Biochemist: The target is the arsenite efflux transporter metallochaperone ArsD, from Pseudomonadota: MKKLEIYDPAMCCSTGVCGPEVDPVLVQFAADLKWVAEQGVTVQRYNLGQEPQAFAANADVVKQMATGMDRLPVVLVDGEIVSAGIYLTRAQLAHKLGLA

The starting binder is a nanobody, numbered sequentially along its chain: QVQLVESGGGLVRTGGSLRLSCAASGSPLIVAVWKWYRQAPGLQREWIATIIDNDHQEYASSVEGRFTGSRENEETVYLYLNNLEPEDTAVYYCEVSDLLRERKYWGQGTQVTVSS

Predicted structure:
Amino acid sequence: MKKLEIYDPAMCCSTGVCGPEVDPVLVQFAADLKWVAEQGVTVQRYNLGQEPQAFAANADVVKQMATGMDRLPVVLVDGEIVSAGIYLTRAQLAHKLGLA
Amino acid sequence: QVQLVESGGGLVRTGGSLRLSCAASGSPLIVAVWKWYRQAPGLQREWIATIIDNDHQEYASSVEGRFTGSRENEETVYLYLNNLEPEDTAVYYCEVSDLLRERKYWGQGTQVTVSS
Repeated sequence: MKKLEIYDPAMCCSTGVCGPEVDPVLVQFAADLKWVAEQGVTVQRYNLGQEPQAFAANADVVKQMATGMDRLPVVLVDGEIVSAGIYLTRAQLAHKLGLA
Repeated sequence: QVQLVESGGGLVRTGGSLRLSCAASGSPLIVAVWKWYRQAPGLQREWIATIIDNDHQEYASSVEGRFTGSRENEETVYLYLNNLEPEDTAVYYCEVSDLLRERKYWGQGTQVTVSS
């Protein structure tokens, strides 16, 4: 079973909806992660503002952050970084996970 | 705000050992990267070590194999200086990067002097 981990920058919420404001990139990404989970992939998502201990516990993520905060989000498949600094499209997620 | 205090420097003979400490106080350092630098008289400050945790550390080639860093907890790191040579004489500085707050802090340094 593939495992997908996402380490998000500090934000009000990961869904892209923070009170009246909507970020369509984040809304689409949240929907794509739901689709990934429906394919049987274990999805775990961390928000720096709410779960800083999860970031501290992953030295590879900390190394990315030390390079620059624009390296978030960091995305890992089975514990290895596959992207940093961008929100992957559904097609990219599927490729990284061997679903397409 | 975070305050850093280095300690443990002193005078030691060639081949000797010292343990430097860097202690933080003030705001919690939840997501942080620690670095050690040194500056010899008349030279530029030189990076010598980066410590993320006890399993993830990097060293400059000039000190690799002789110096070992460790992190005791979220507020304290050590640098063990072994097989010291006169060329290691310098003021040693600790830096911490608070990645959550995007701030860097420095200590005032601790003098290490290695005699023949």

How does it sit?

Structural biologist: The structures and outcomes here are model predictions, so experiments might disagree. In CDR1, Ile30 rests on the target's Pro52 and Gln53, and Val31 on its Pro52 and Met65. In CDR2, Ile52 lies against target Ala59, Val62 and Lys63, and His56 against Ala59. In CDR3, Leu99 covers target Met65 and Ala66. Those target residues are all helical, while the binder's Leu100 and Glu102 reach Leu48 and Met69, respectively, in target loops. This design is our template until a mutant improves on it.

Biochemist: Is L99I+L100M a gain or a loss for binding?

Structural biologist: Seemingly a large loss, with no reliable pose predicted. The leucines lay against target Met65, Ala66 and Leu48. Both replacements are hydrophobic, so shape may matter here: isoleucine branches nearer the backbone, and methionine is longer and more flexible.

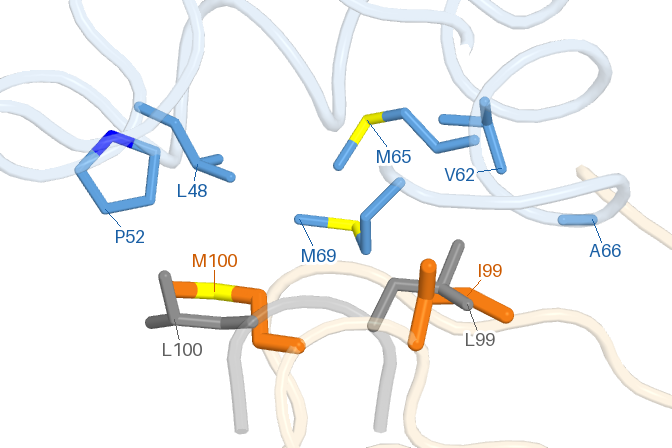
L99I+L100M near target Leu48, Met65 and Ala66, with old side chains gray, new ones orange and target residues blue. Each close-up shows one of several predicted models, with close polar atoms joined by dashes; the text goes by what most predictions agree on, which may be fewer bonds.

Biochemist: Verdict on V33E+D53E?

Structural biologist: Predicted to be very detrimental, leaving the placement uncertain. Val33 in CDR1 only grazed target Val62 and Ala66, and Asp53 in CDR2 grazed Ala59. Glutamates may push charge toward nonpolar surface that cannot compensate for lost water.

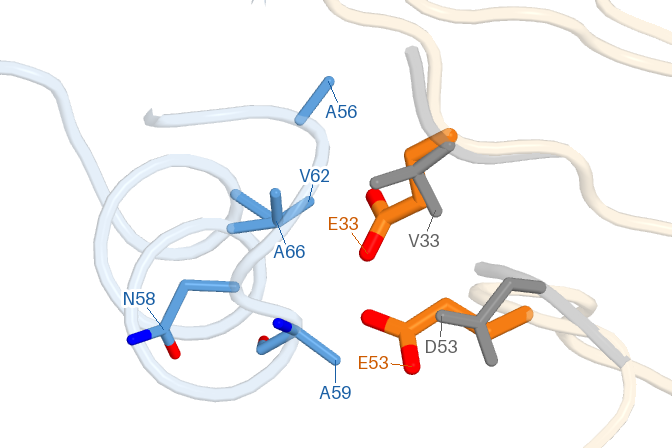
V33E+D53E laid onto the template's pose, near target Ala59, Val62 and Ala66.

Biochemist: Is binding preserved in V33H+H56R?

Structural biologist: No, predicted binding falls sharply, and no dependable pose emerges. Histidine may be too bulky and polar beside target Val62 and Ala66. Arginine, replacing the ring on target Ala59, also brings positive charge near Lys63. Either could be responsible.

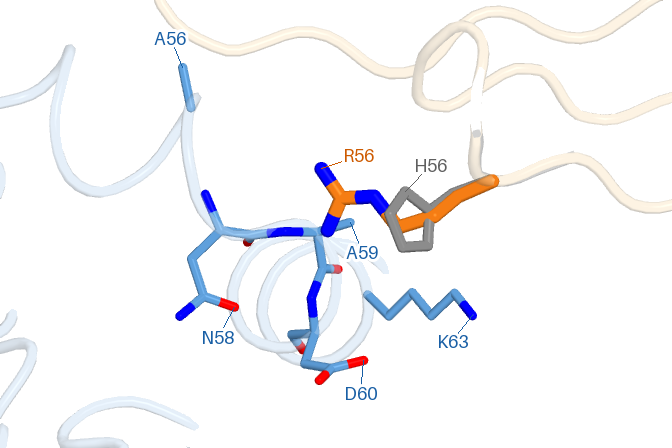
H56R laid onto the template's pose, near target Ala59, Asp60 and Lys63.

Biochemist: Does I52V+H56L help or hurt?

Structural biologist: It appears to hurt badly, and the model cannot place it confidently. Valine trims the side chain that spanned target Ala59, Val62 and Lys63, while leucine reshapes the neighbouring contact with Ala59. Together they may loosen CDR2's fit.

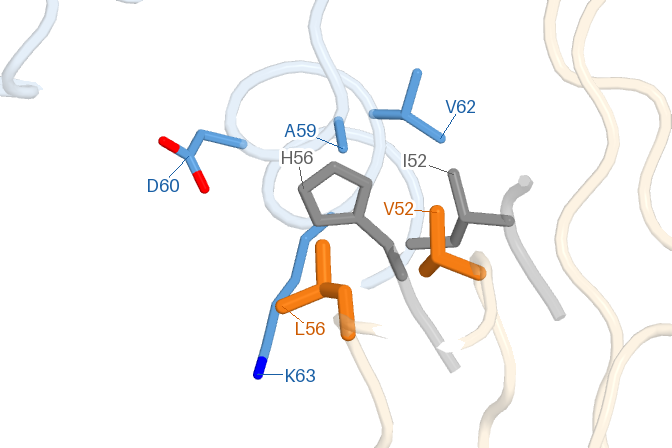
I52V+H56L beside target Ala59, Val62 and Lys63.

Biochemist: Your verdict on D53S+E102W?

Structural biologist: Beneficial, by prediction, so it becomes the template. Ser53 gives up aspartate's faint touch on target Ala59. Where Glu102 met only target Met69, Trp102 lies against Gly68 too. A broad ring plausibly suits glycine's exposed backbone and methionine's oily side chain, though shedding the negative charges could also help.

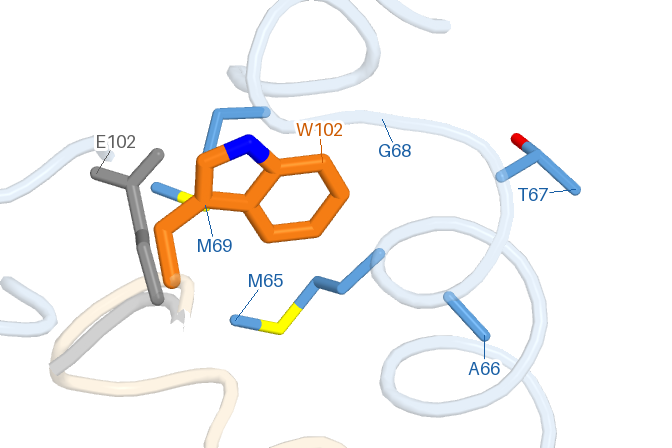
E102W beside target Gly68 and Met69.

Biochemist: Does binding survive H56M+L100I?

Structural biologist: It is predicted to survive and improve, and both mutations carry forward. His56 reached only target Ala59, whereas Met56 extends to Asp60 and Lys63, perhaps because its flexible chain can follow the helix. Ile100 keeps leucine's contact with target Leu48. The visible gain is at Met56, but the effects aren't separated.

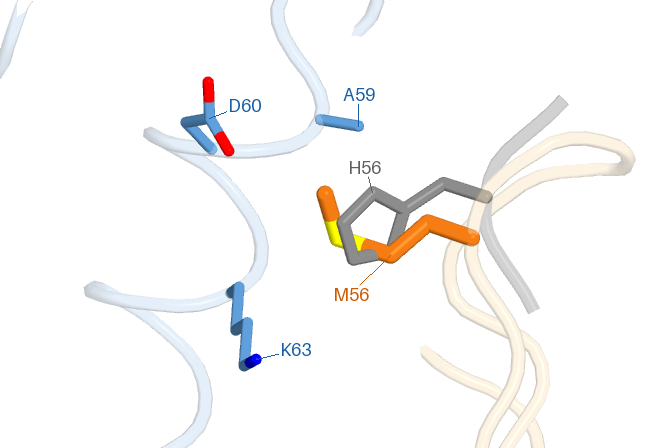
H56M beside target Ala59, Asp60 and Lys63.

Biochemist: Gain or loss for I30V+L99H?

Structural biologist: Apparently a heavy loss, without a trustworthy pose. Valine shortens the side chain that rested on target Pro52 and Gln53. Histidine puts a polar ring where leucine covered target Met65 and Ala66, probably a poor match for that greasy patch.

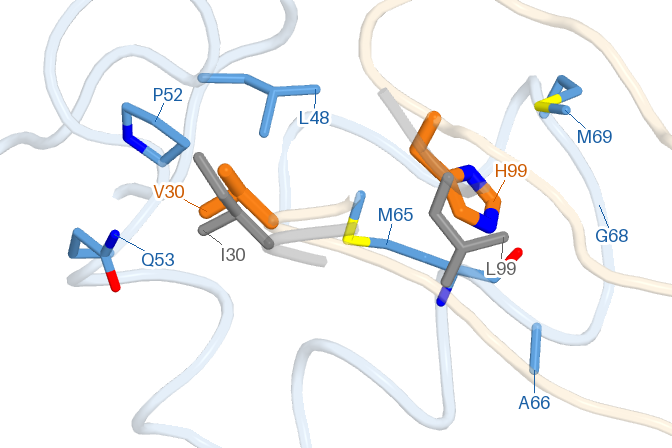
I30V+L99H near target Pro52, Gln53, Met65 and Ala66.

Biochemist: How do you judge I52W+L99F?

Structural biologist: Strongly detrimental in the prediction, with the arrangement unresolved. Ile52 fitted against target Ala59, Val62 and Lys63, and Leu99 against Met65 and Ala66. Large, rigid rings may hold the nanobody away from that helical surface despite being hydrophobic.

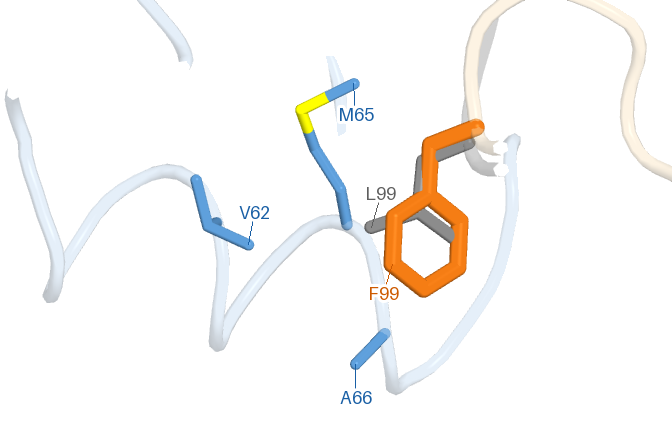
L99F beside target Val62, Met65 and Ala66.

Biochemist: Is binding retained with V31D+L99R?

Structural biologist: No, it is expected to drop steeply, and no convincing pose remains. Val31 and Leu99 both touched target Met65, with Pro52 and Ala66 alongside. Burying charged groups against those nonpolar residues would probably be costly.

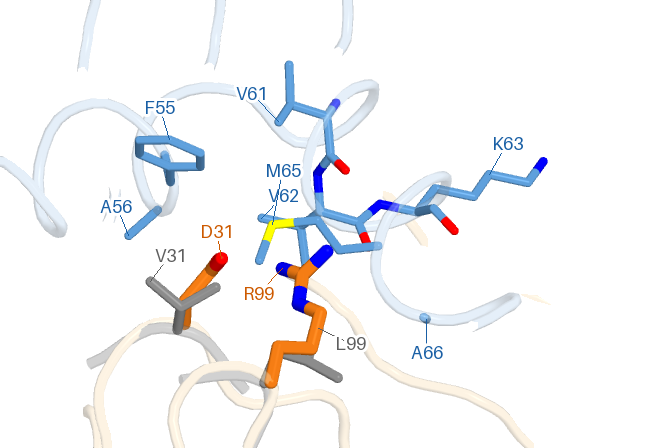
V31D+L99R laid onto the template's pose, near target Phe55, Val62, Met65 and Ala66.

Biochemist: Which way does I100Y+W102L go?

Structural biologist: Toward a large predicted loss. Tyr100 keeps target Leu48 and adds Pro52, while Leu102 keeps Met69 but loses Gly68. CDR1's contacts change too: Val31 trades target Pro52 for Val62, and Ile30 loses Gln53. Tyrosine may be crowding CDR1 while leucine covers less of the target loop.

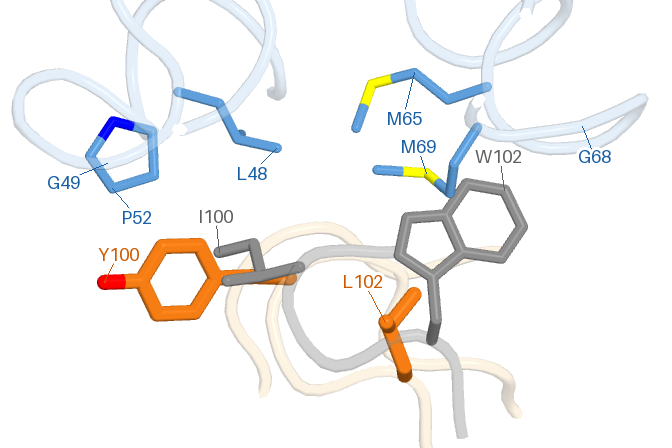
I100Y+W102L near target Leu48, Pro52, Gly68 and Met69.

Biochemist: Verdict on I30V+V31W?

Structural biologist: Computed to be very detrimental, with no credible placement. Position 30 again has less reach toward target Pro52 and Gln53, and tryptophan may simply not fit where valine sat between target Pro52 and Met65.

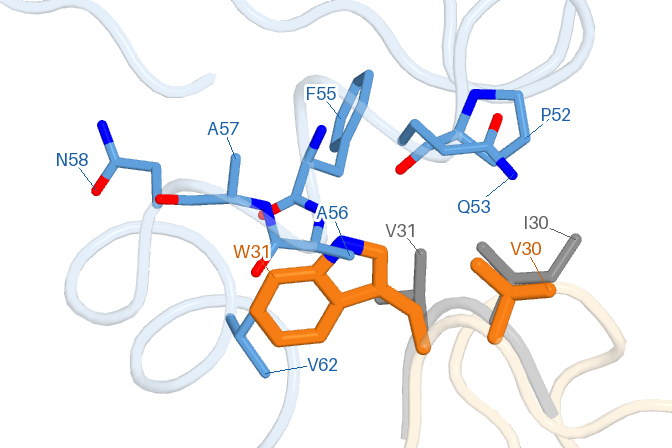
I30V+V31W laid onto the template's pose, near target Pro52, Gln53 and Phe55.

Biochemist: Does V31M+M56V preserve binding?

Structural biologist: No, modelled binding is much reduced and the pose is uncertain. Methionine may overfill Val31's place by target Pro52 and Met65. At binder position 56, valine is probably too short to follow target Ala59, Asp60 and Lys63.

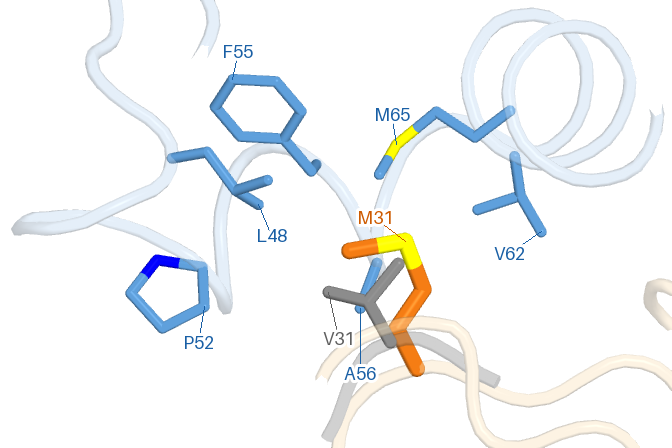
V31M among target Pro52, Phe55, Val62 and Met65.

Biochemist: Is V31I+W102G a gain or a loss?

Structural biologist: Seemingly a major loss in the model. Ile31 keeps target Pro52 and Met65 and adds Phe55, Ala56 and Val62. However, Gly102 has no lasting contact where tryptophan covered target Gly68 and Met69. Ile30 also leaves target Gln53, and Ile100 leaves Leu48, so the richer local packing may come at the expense of the edges.

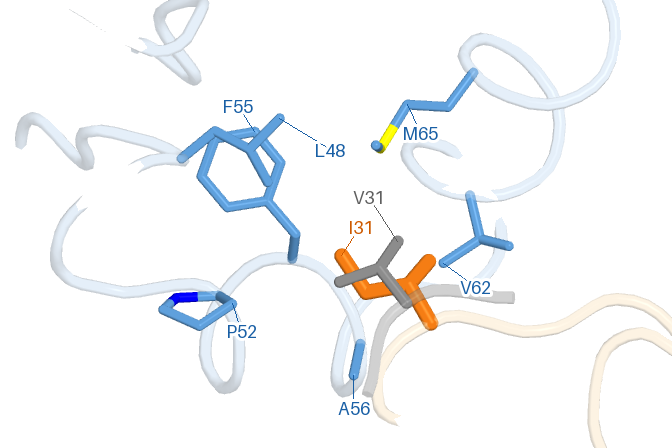
V31I among target Pro52, Phe55, Ala56, Val62 and Met65.

Biochemist: What is the call on V33G+E58G?

Structural biologist: Severely detrimental, as predicted, with no assured pose. In the template, the binder's Glu58 in CDR2 forms a salt bridge with target Lys63, which glycine cannot make. Val33's light touch on target Val62 and Ala66 goes too, and the glycines might make the binder's backbone floppier.

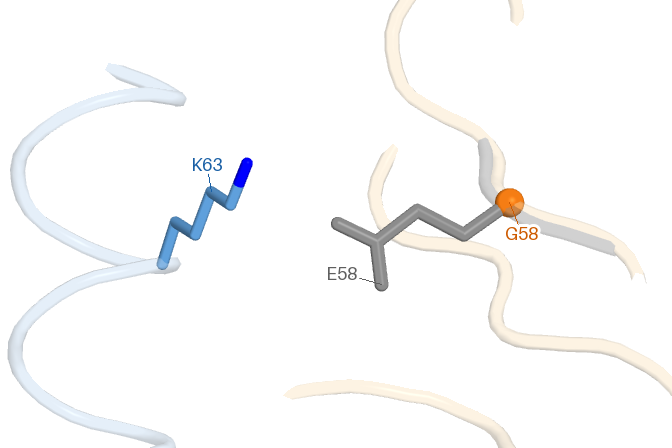
E58G laid onto the template's pose, near target Lys63.

Biochemist: Does binding hold up in M56H+W102G?

Structural biologist: No, it is predicted to fall a long way. His56 retreats to target Ala59 alone, giving up Asp60 and Lys63, and Gly102 leaves Gly68 and Met69 uncovered. This removes the contacts gained earlier and more, supporting their combined value.

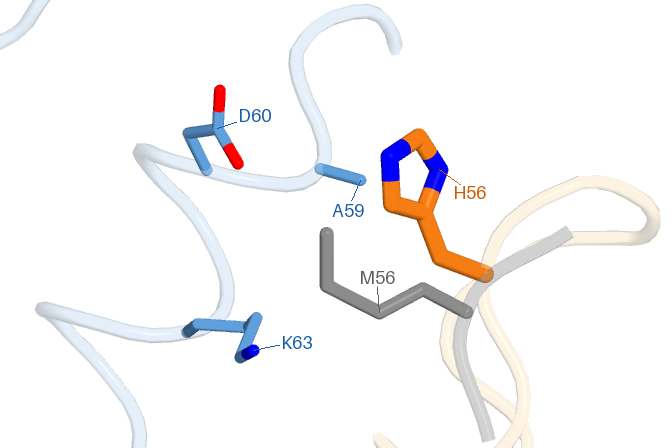
M56H beside target Ala59, Asp60 and Lys63.

Biochemist: Is V31I+S53A better or worse?

Structural biologist: Predicted to be worse, though not drastically. Ala53 only brushes target Ala59, as serine does in the template. Ile31 again adds target Phe55, Ala56 and Val62, and again Ile30 loses Gln53 and Ile100 loses Leu48. That recurs with Trp102 intact, suggesting that the extra bulk at position 31 displaces its neighbours.

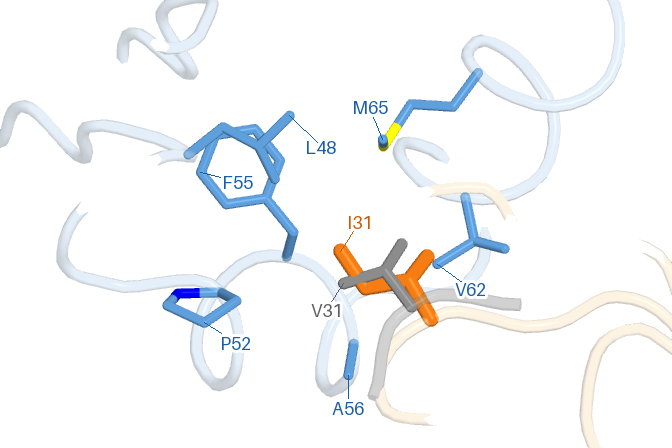
V31I near target Leu48, Pro52, Phe55, Ala56 and Val62.

Biochemist: And the verdict on Q57T+S97R?

Structural biologist: Beneficial in the prediction, so both are kept. Neither position 57 in CDR2 nor position 97 in CDR3 touches the target consistently, before or after. The contacts don't explain this gain.

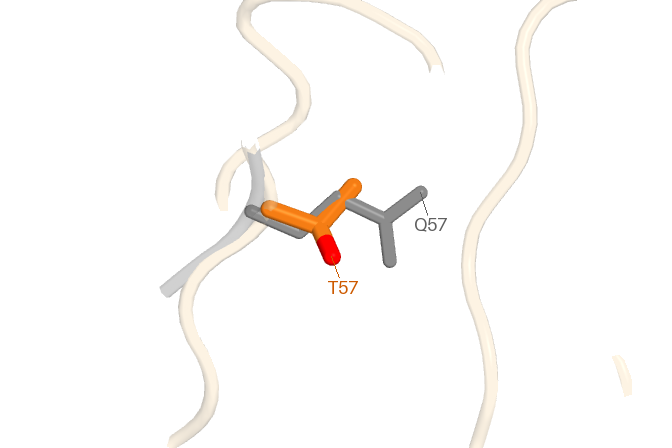
Q57T, with no target residue close enough to be drawn.

Biochemist: Which design is best overall?

Structural biologist: That one, carrying D53S+H56M+Q57T+S97R+L100I+E102W. It is predicted to bind far better than the start, with a confidently modelled interface.

Its sequence is: QVQLVESGGGLVRTGGSLRLSCAASGSPLIVAVWKWYRQAPGLQREWIATIISNDMTEYASSVEGRFTGSRENEETVYLYLNNLEPEDTAVYYCEVRDLIRWRKYWGQGTQVTVSS

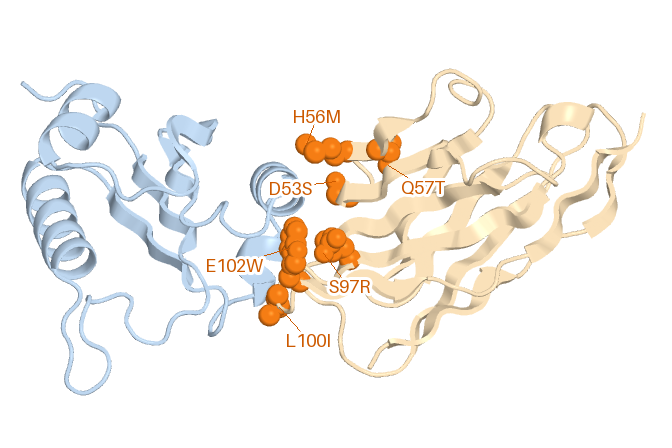
The final complex, with the target pale blue, the binder pale orange and side chains that differ from the start as orange spheres.

Biochemist: So what does this target want from a binder?

Structural biologist: The predictions favor closely fitted aliphatic side chains over its helical surface. That means Ile30 on target Pro52 and Gln53, a compact Val31 on Pro52, Phe55 and Met65, Ile52 on Ala59, Val62 and Lys63, and Leu99 on Met65 and Ala66. Ile100 covers target Leu48, as leucine also can.

Toward the edges they favor reach and breadth: flexible Met56 along target Ala59, Asp60 and Lys63, and aromatic Trp102 across Ala66, Gly68 and Met69. The binder's acidic residues have specific partners, with Glu58 pairing with target Lys63 and framework Glu74 hydrogen bonding to Gln53.

Biochemist: And what should a designer avoid?

Structural biologist: The predictions disfavor charge or extra bulk at binder positions 31, 33 and 99, large rings at 52 and 100, and shortening 30, 52, 56, 58 or 102. Even conservative swaps at 31 and 99 appear in poorer mutants. Every mutant changed a pair of residues, so these individual preferences are inferences, but the pattern favors extending contacts at the rim while leaving the central fit undisturbed.